Editing an antibody against a bacterial CopG domain protein

The target was a bacterial ribbon-helix-helix protein containing a CopG domain, and the sequence used may be just one domain of it. The site lay mostly on helices, where hydrophobic side chains sat among glutamates and arginines. The binder was an antibody Fv, the paired heavy-chain and light-chain variable domains.

The target sequence: MKPAKIMSISLPPDMQKEVSSVAREERRTVSEVIREAFRQYMALRTVAEIRKQAKKKFGKKMPSLEQINNMVHEGRK

The starting antibody: VH: EVQLVQSGAELKKPGESLKISCKASGYSFLFRNIVWVRQMPGEGLEWMGSILPIFNGSRYSLSFEGRVTFSVDKSTTTAYLQWSSLKVSDSAIYYCARRKYAGGGSAILDPWGQGTLVTVSS VL: DIVMTQSPSSLSASVGDRVTITCRASQSISNYLNWYQQKPGKAPKVLIYAASNLLSGIPSRFSGSGSGSHFTLTISSLQPEDFATYYCQEIYGILSWTFGQGTKVEIK

Residues are numbered sequentially along each chain, not by an antibody numbering scheme. Nothing was measured in a lab, and every structure and every effect came from a computed prediction.

1. The first variant put glycine in place of heavy-chain Ser28, in CDR-H1, and tyrosine in place of light-chain Ile94, in CDR-L3. There was reason to expect that these edits made binding far stronger. The starting antibody had no reliable placement on the target. Now the tyrosine lay against the target's Ala43, Val47, Ile68, Asn69 and Val72, with a backbone hydrogen bond to Asn69, while the glycine only grazed target Glu18, Ser21 and Val22. A broad ring on a largely hydrophobic patch was a plausible anchor, but glycine may also have let its loop bend differently, so the credit could not be divided. This variant became the running best.

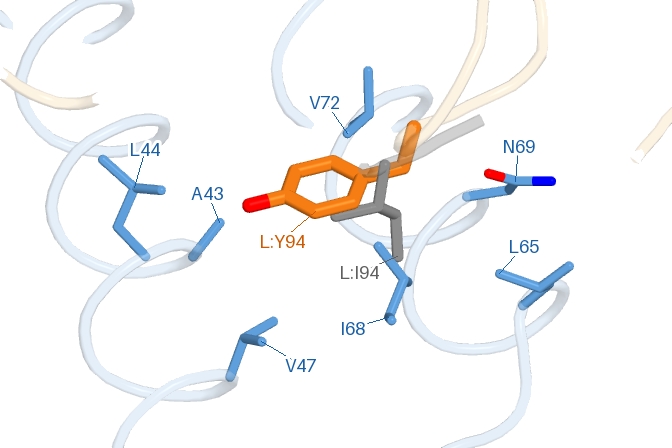
Tyrosine (orange) in place of light-chain Ile94 (gray), with target residues in blue, including Ala43, Val47, Ile68, Asn69 and Val72. Here and below, any dashes link polar atoms that lie close in one sampled model; the text goes by what most predictions agree on, which may be fewer bonds.

2. The next variant had arginine in place of heavy-chain Gly28, methionine in place of light-chain Tyr94 and tyrosine in place of light-chain Leu95. Its predicted engagement with the target faded sharply. The edits removed the ring from the hydrophobic patch, enlarged a leucine that had rested on target Leu65, and put a long, charged side chain where there had been none. Any of these could have hurt, and no trustworthy complex emerged to show which. The running best stood.

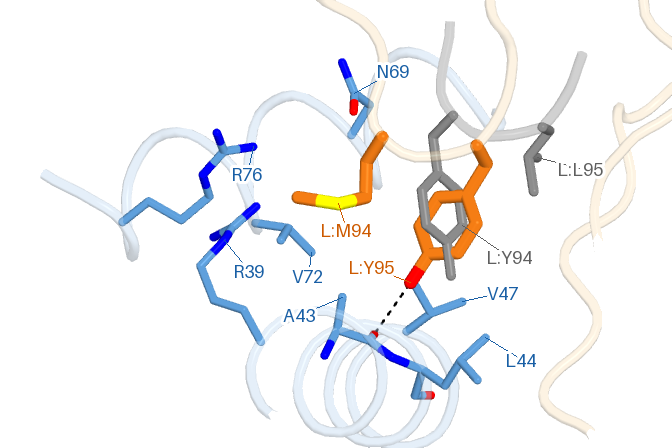
Methionine in place of light-chain Tyr94 and tyrosine in place of light-chain Leu95, with target residues including Ala43, Val47, Asn69 and Val72.

3. Here the binder carried serine in place of heavy-chain Gly28, asparagine in place of heavy-chain Arg59 and alanine in place of light-chain Leu95, and it was predicted to underperform the running best. The arginine, in CDR-H2, had leaned on target Leu44, and the leucine on target Leu65. Shorter side chains may have given up that packing, though the returning serine could also have mattered. The antibody could no longer be placed with confidence, and the edits were dropped.

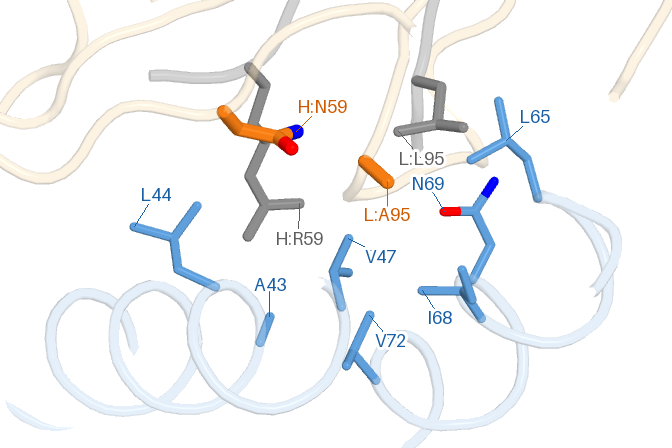
Alanine in place of light-chain Leu95 and asparagine in place of heavy-chain Arg59, with target residues including Leu44, Leu65 and Ile68.

4. When phenylalanine in place of heavy-chain Arg59 was modeled, the stability of the complex was essentially unaffected. The ring kept the contact with target Leu44 and added Ala43. Meanwhile light-chain Leu95 traded target Leu65 for Asn69, and light-chain Tyr94 lost target Ile68. Gains and losses may have cancelled, and the running best kept its arginine.

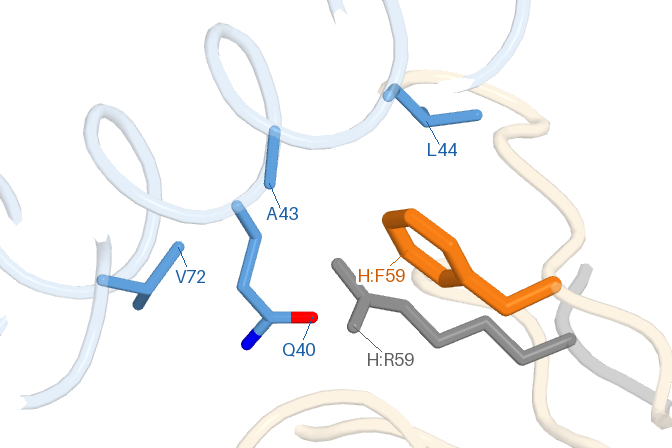
Phenylalanine in place of heavy-chain Arg59, with the target's Gln40, Ala43, Leu44 and Val72.

5. With tryptophan in place of heavy-chain Tyr101, in CDR-H3, there was reason to expect binding that was neither stronger nor weaker. Both residues lay against the target's Glu26 and Arg28 and made a backbone hydrogen bond to Glu26. Either aromatic ring apparently covered this surface, and the larger one found nothing new to touch. The tyrosine stayed.

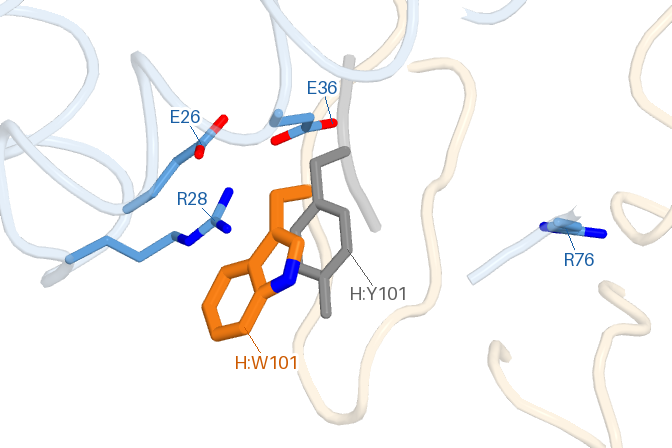
Tryptophan in place of heavy-chain Tyr101, with the target's Glu26, Arg28, Glu36 and Arg76.

6. For the variant with aspartate in place of heavy-chain Gly28 and tryptophan in place of heavy-chain Phe55, predicted engagement fell steeply. The phenylalanine, in CDR-H2, had sat against target Ala37 and Tyr41, where tryptophan may have been too bulky. The aspartate would have brought a negative charge near target Glu18, inviting repulsion. Both ideas remained guesses, because the variant had no dependable binding position. Neither edit was kept.

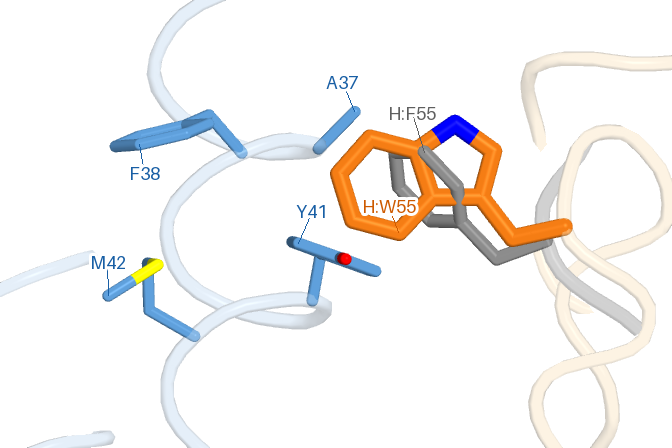
Tryptophan in place of heavy-chain Phe55, laid onto the earlier design's pose, with the target's Ala37, Phe38, Tyr41 and Met42.

7. Next came the binder carrying leucine in place of heavy-chain Phe55, which roughly matched the running best in predicted binding. Leucine held on to target Tyr41 and exchanged Ala37 for Gln40. This suggested that a hydrophobic side chain could serve here without being aromatic. The running best was unchanged.

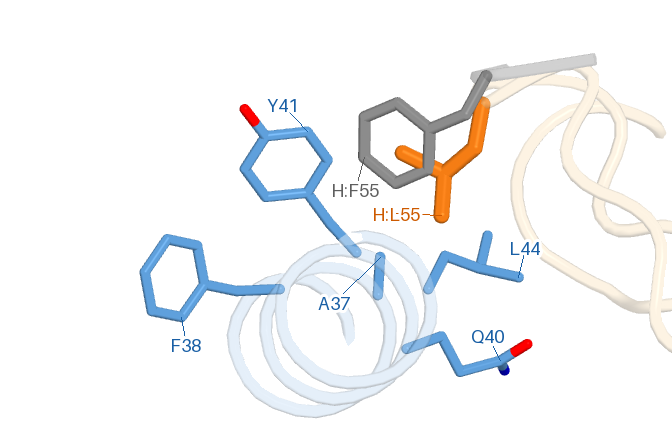
Leucine in place of heavy-chain Phe55, with target residues including Ala37, Gln40 and Tyr41.

8. When glutamine in place of heavy-chain Asn33 was modeled, the complex was greatly destabilized. This CDR-H1 asparagine had made a hydrogen bond to target Gln40, and with glutamine no convincing arrangement of the partners was found. Glutamine offers the same amide one carbon farther out. Since hydrogen bonds depend on distance and angle, the extra reach probably spoiled a close fit. The asparagine stayed.

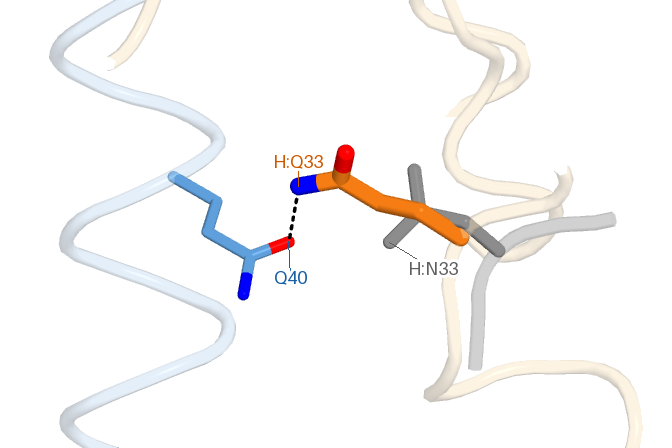
Glutamine in place of heavy-chain Asn33, with the target's Gln40.

9. This variant combined tyrosine in place of heavy-chain Leu52, histidine in place of heavy-chain Ala107 and glutamine in place of light-chain Tyr92. There was reason to expect that they made binding stronger. The new CDR-H2 tyrosine covered target Ala37 and Gln40, as the leucine had. In CDR-H3, where the alanine had made no lasting contact, the histidine reached target Glu36 and hydrogen-bonded to it, a natural pairing of a donor with a carboxylate. The glutamine gave up faint contacts with target Asn69, Asn70 and Arg76. The antibody also shifted on the target. Heavy-chain Arg32 left the like-charged target Arg28, moved its salt bridge from Glu36 to Glu25 and settled against Glu26. Heavy-chain Arg98 lost its own bridge to target Glu25, and light-chain Tyr94 picked up target Arg39. No single edit could claim the gain, and all three entered the new running best.

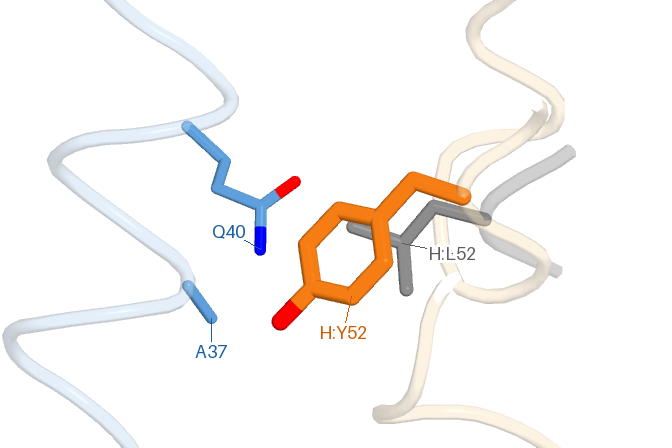
Tyrosine in place of heavy-chain Leu52, with the target's Ala37 and Gln40.

10. The following variant made three heavy-chain edits: valine in place of Leu30, threonine in place of Ile54 and glutamate in place of Tyr101. Its computed engagement with the target weakened drastically. The leucine had touched target Glu18 and made a backbone hydrogen bond to it, the isoleucine had rested on target Met15, and the tyrosine on target Glu26 and Arg28. Trimming the hydrophobic side chains may have loosened the packing, and the glutamate may have been repelled by target Glu26. No reliable structure was available to check either idea, and the edits were discarded.

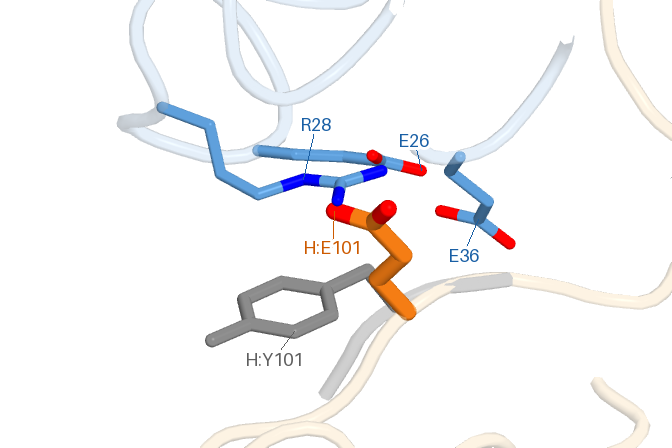
Glutamate in place of heavy-chain Tyr101, laid onto the earlier design's pose, with the target's Glu26, Arg28 and Glu36.

11. Here the binder again carried leucine in place of heavy-chain Phe55, and it was predicted to outperform the running best. In the shifted complex the phenylalanine had packed only against target Tyr41, whereas leucine reached Gln40, Tyr41 and Leu44. The same edit had been neutral in variant 7, so the branched side chain seemed to owe its advantage to its new surroundings. It was carried forward.

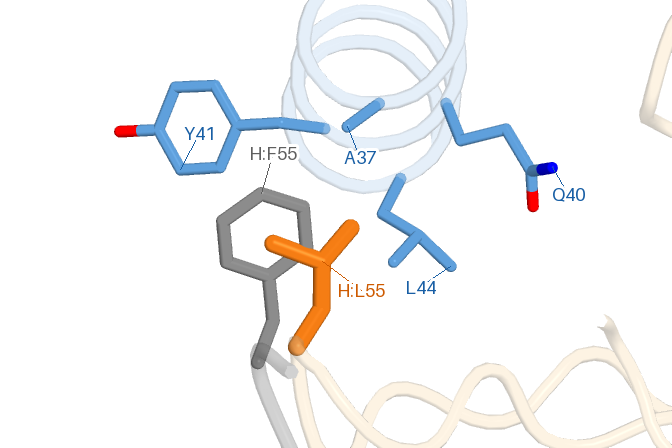
Leucine in place of heavy-chain Phe55, with the target's Ala37, Gln40, Tyr41 and Leu44.

12. When phenylalanine in place of heavy-chain Arg32 and valine in place of heavy-chain Arg59 were modeled, the complex was destabilized. The phenylalanine still lay on target Val22 and Glu26, but could not form the arginine's salt bridges to Glu25 and Glu26. The valine removed a positive charge from beside target Arg51, yet scarcely reached Leu44. Heavy-chain Arg98 regained its bridge to target Glu25, and light-chain Tyr94 gained a hydrogen bond to target Glu36, but these apparently did not make up for the losses. The running best stood.

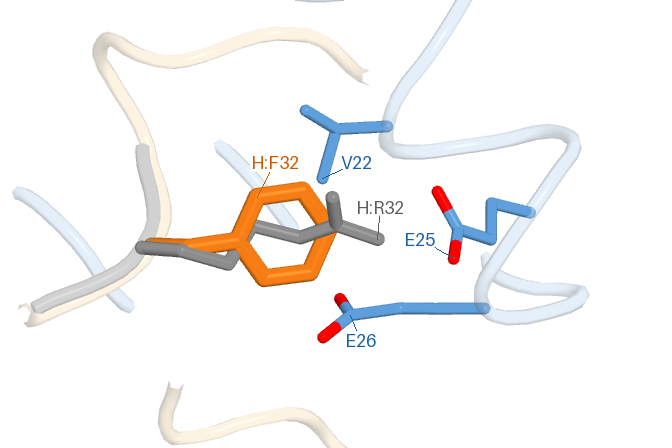
Phenylalanine in place of heavy-chain Arg32, with the target's Val22, Glu25 and Glu26.

13. With phenylalanine in place of heavy-chain Ser58, in CDR-H2, there was reason to expect far weaker binding. The serine had only brushed target Leu44, and the ring made no consistent contact, so the local contacts did not explain the loss. Elsewhere, heavy-chain Tyr52 slid from target Ala37 to Leu44. Heavy-chain Arg32 lost its bridge to target Glu25 and its packing against Glu26, pairing with Glu36 near the like-charged Arg28. The added bulk may therefore have acted indirectly, by unsettling the loops. The serine stayed.

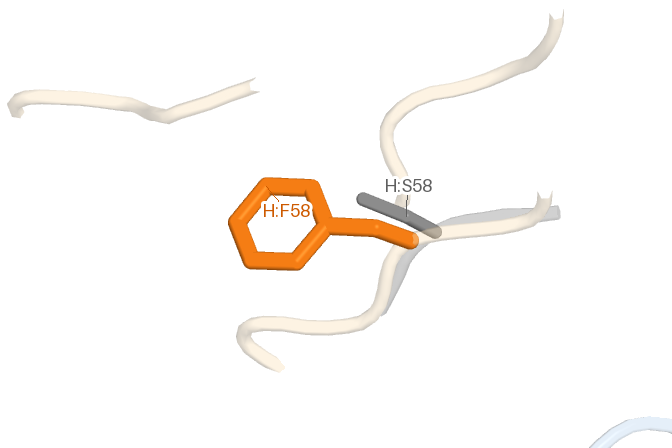
Phenylalanine in place of heavy-chain Ser58, with no target residue close enough to be drawn.

14. For the variant that returned to phenylalanine in place of heavy-chain Arg59, predicted engagement intensified. The arginine had touched target Leu44 while sitting close to the positive Arg51, and the neutral ring covered both Ala43 and Leu44. Target Glu36 also changed hydrogen-bond partners, from heavy-chain His107 to light-chain Tyr94. Relief of repulsion together with good packing was a plausible explanation. In variant 4 there had been no such charge conflict to relieve, and in variant 12 valine had removed the charge but packed poorly. The phenylalanine joined the running best.

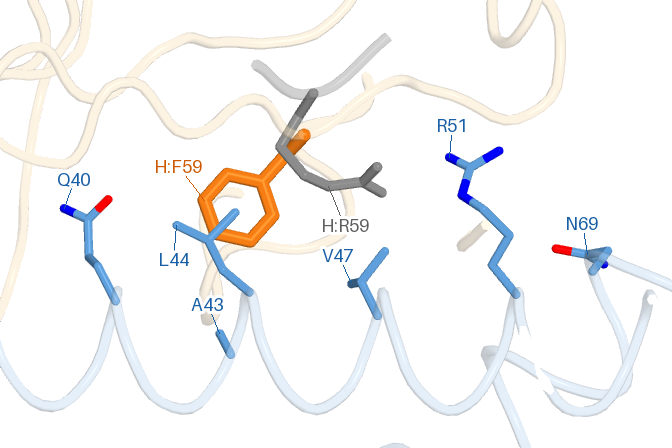
Phenylalanine in place of heavy-chain Arg59, with target residues including Ala43, Leu44 and Arg51.

15. Then came the binder carrying threonine in place of heavy-chain Gly28, lysine in place of heavy-chain Asn33 and glutamine in place of light-chain Tyr94, which was predicted to fall far short of the running best. The threonine met target Glu18 and Val22 and hydrogen-bonded to Glu25, and the lysine kept a hydrogen bond to target Gln40. But the tyrosine had by now been lying across target Glu36, Arg39, Gln40 and Ala43, and the glutamine merely skimmed Arg39, Gln40 and Asn69. The antibody shifted, and heavy-chain Phe29 and Leu30 lost their backbone hydrogen bonds to target Glu18. New contacts, such as heavy-chain Phe59 on target Leu65, apparently counted for less than those surrendered. No edit could be blamed alone, and none was kept.

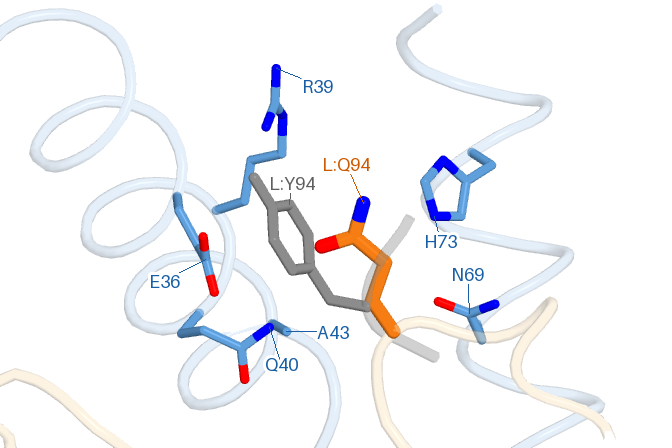
Glutamine in place of light-chain Tyr94, with target residues including Glu36, Arg39, Gln40 and Ala43.

The best design overall was variant 14, which had a confidently modeled interface and was predicted to bind far better than the start. It carried forward heavy-chain Gly28, Tyr52, Leu55, Phe59 and His107, along with light-chain Gln92 and Tyr94.

Its sequence: VH: EVQLVQSGAELKKPGESLKISCKASGYGFLFRNIVWVRQMPGEGLEWMGSIYPILNGSFYSLSFEGRVTFSVDKSTTTAYLQWSSLKVSDSAIYYCARRKYAGGGSHILDPWGQGTLVTVSS VL: DIVMTQSPSSLSASVGDRVTITCRASQSISNYLNWYQQKPGKAPKVLIYAASNLLSGIPSRFSGSGSGSHFTLTISSLQPEDFATYYCQEIQGYLSWTFGQGTKVEIK

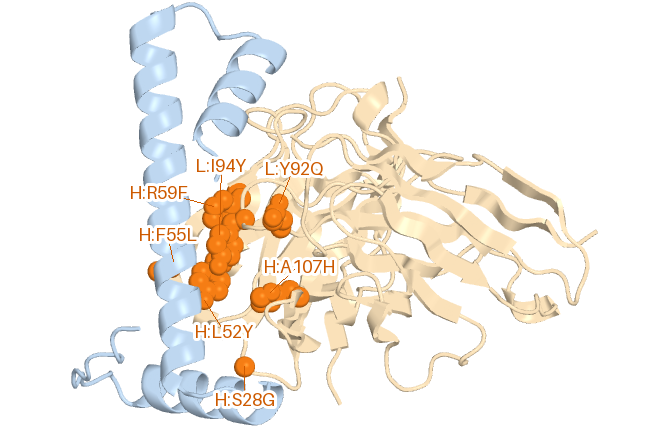
The whole final complex, with the target in pale blue, the binder in pale orange and the side chains that differ from the start as orange spheres.

So what did this target want from a binder? The predictions favored hydrophobic and aromatic side chains along its helices. Heavy-chain Phe31, never edited, lay among target Met15, Glu18, Val19, Val22, Val33 and Ala37, with heavy-chain Ile54 also on Met15. Heavy-chain Tyr52, Leu55 and Phe59 covered the target's face from Ala37 to Leu44. Light-chain Tyr94 added a ring there and a hydrogen bond to target Glu36, while heavy-chain Leu62 met target Leu65 and Ile68, and light-chain Leu95 met target Val72.

Around that packing, the predictions favored complementary charges and well-fitted polar groups. Heavy-chain Arg32 paired with target Glu25 and Glu26, heavy-chain Arg99 with target Glu36, and heavy-chain Glu65 with target Arg51. The short amide of heavy-chain Asn33 suited target Gln40, an aromatic residue at heavy-chain position 101 suited target Glu26 and Arg28, and CDR-H1 held target Glu18 through backbone hydrogen bonds.

The predictions argued most directly against lengthening heavy-chain Asn33 or putting a bulky ring at heavy-chain position 58. Less certainly, because the edits came in groups, they argued against replacing heavy-chain Gly28 or Arg32, or light-chain Tyr94 or Leu95. They also favored trying a neutral edit again once the surrounding interface had moved.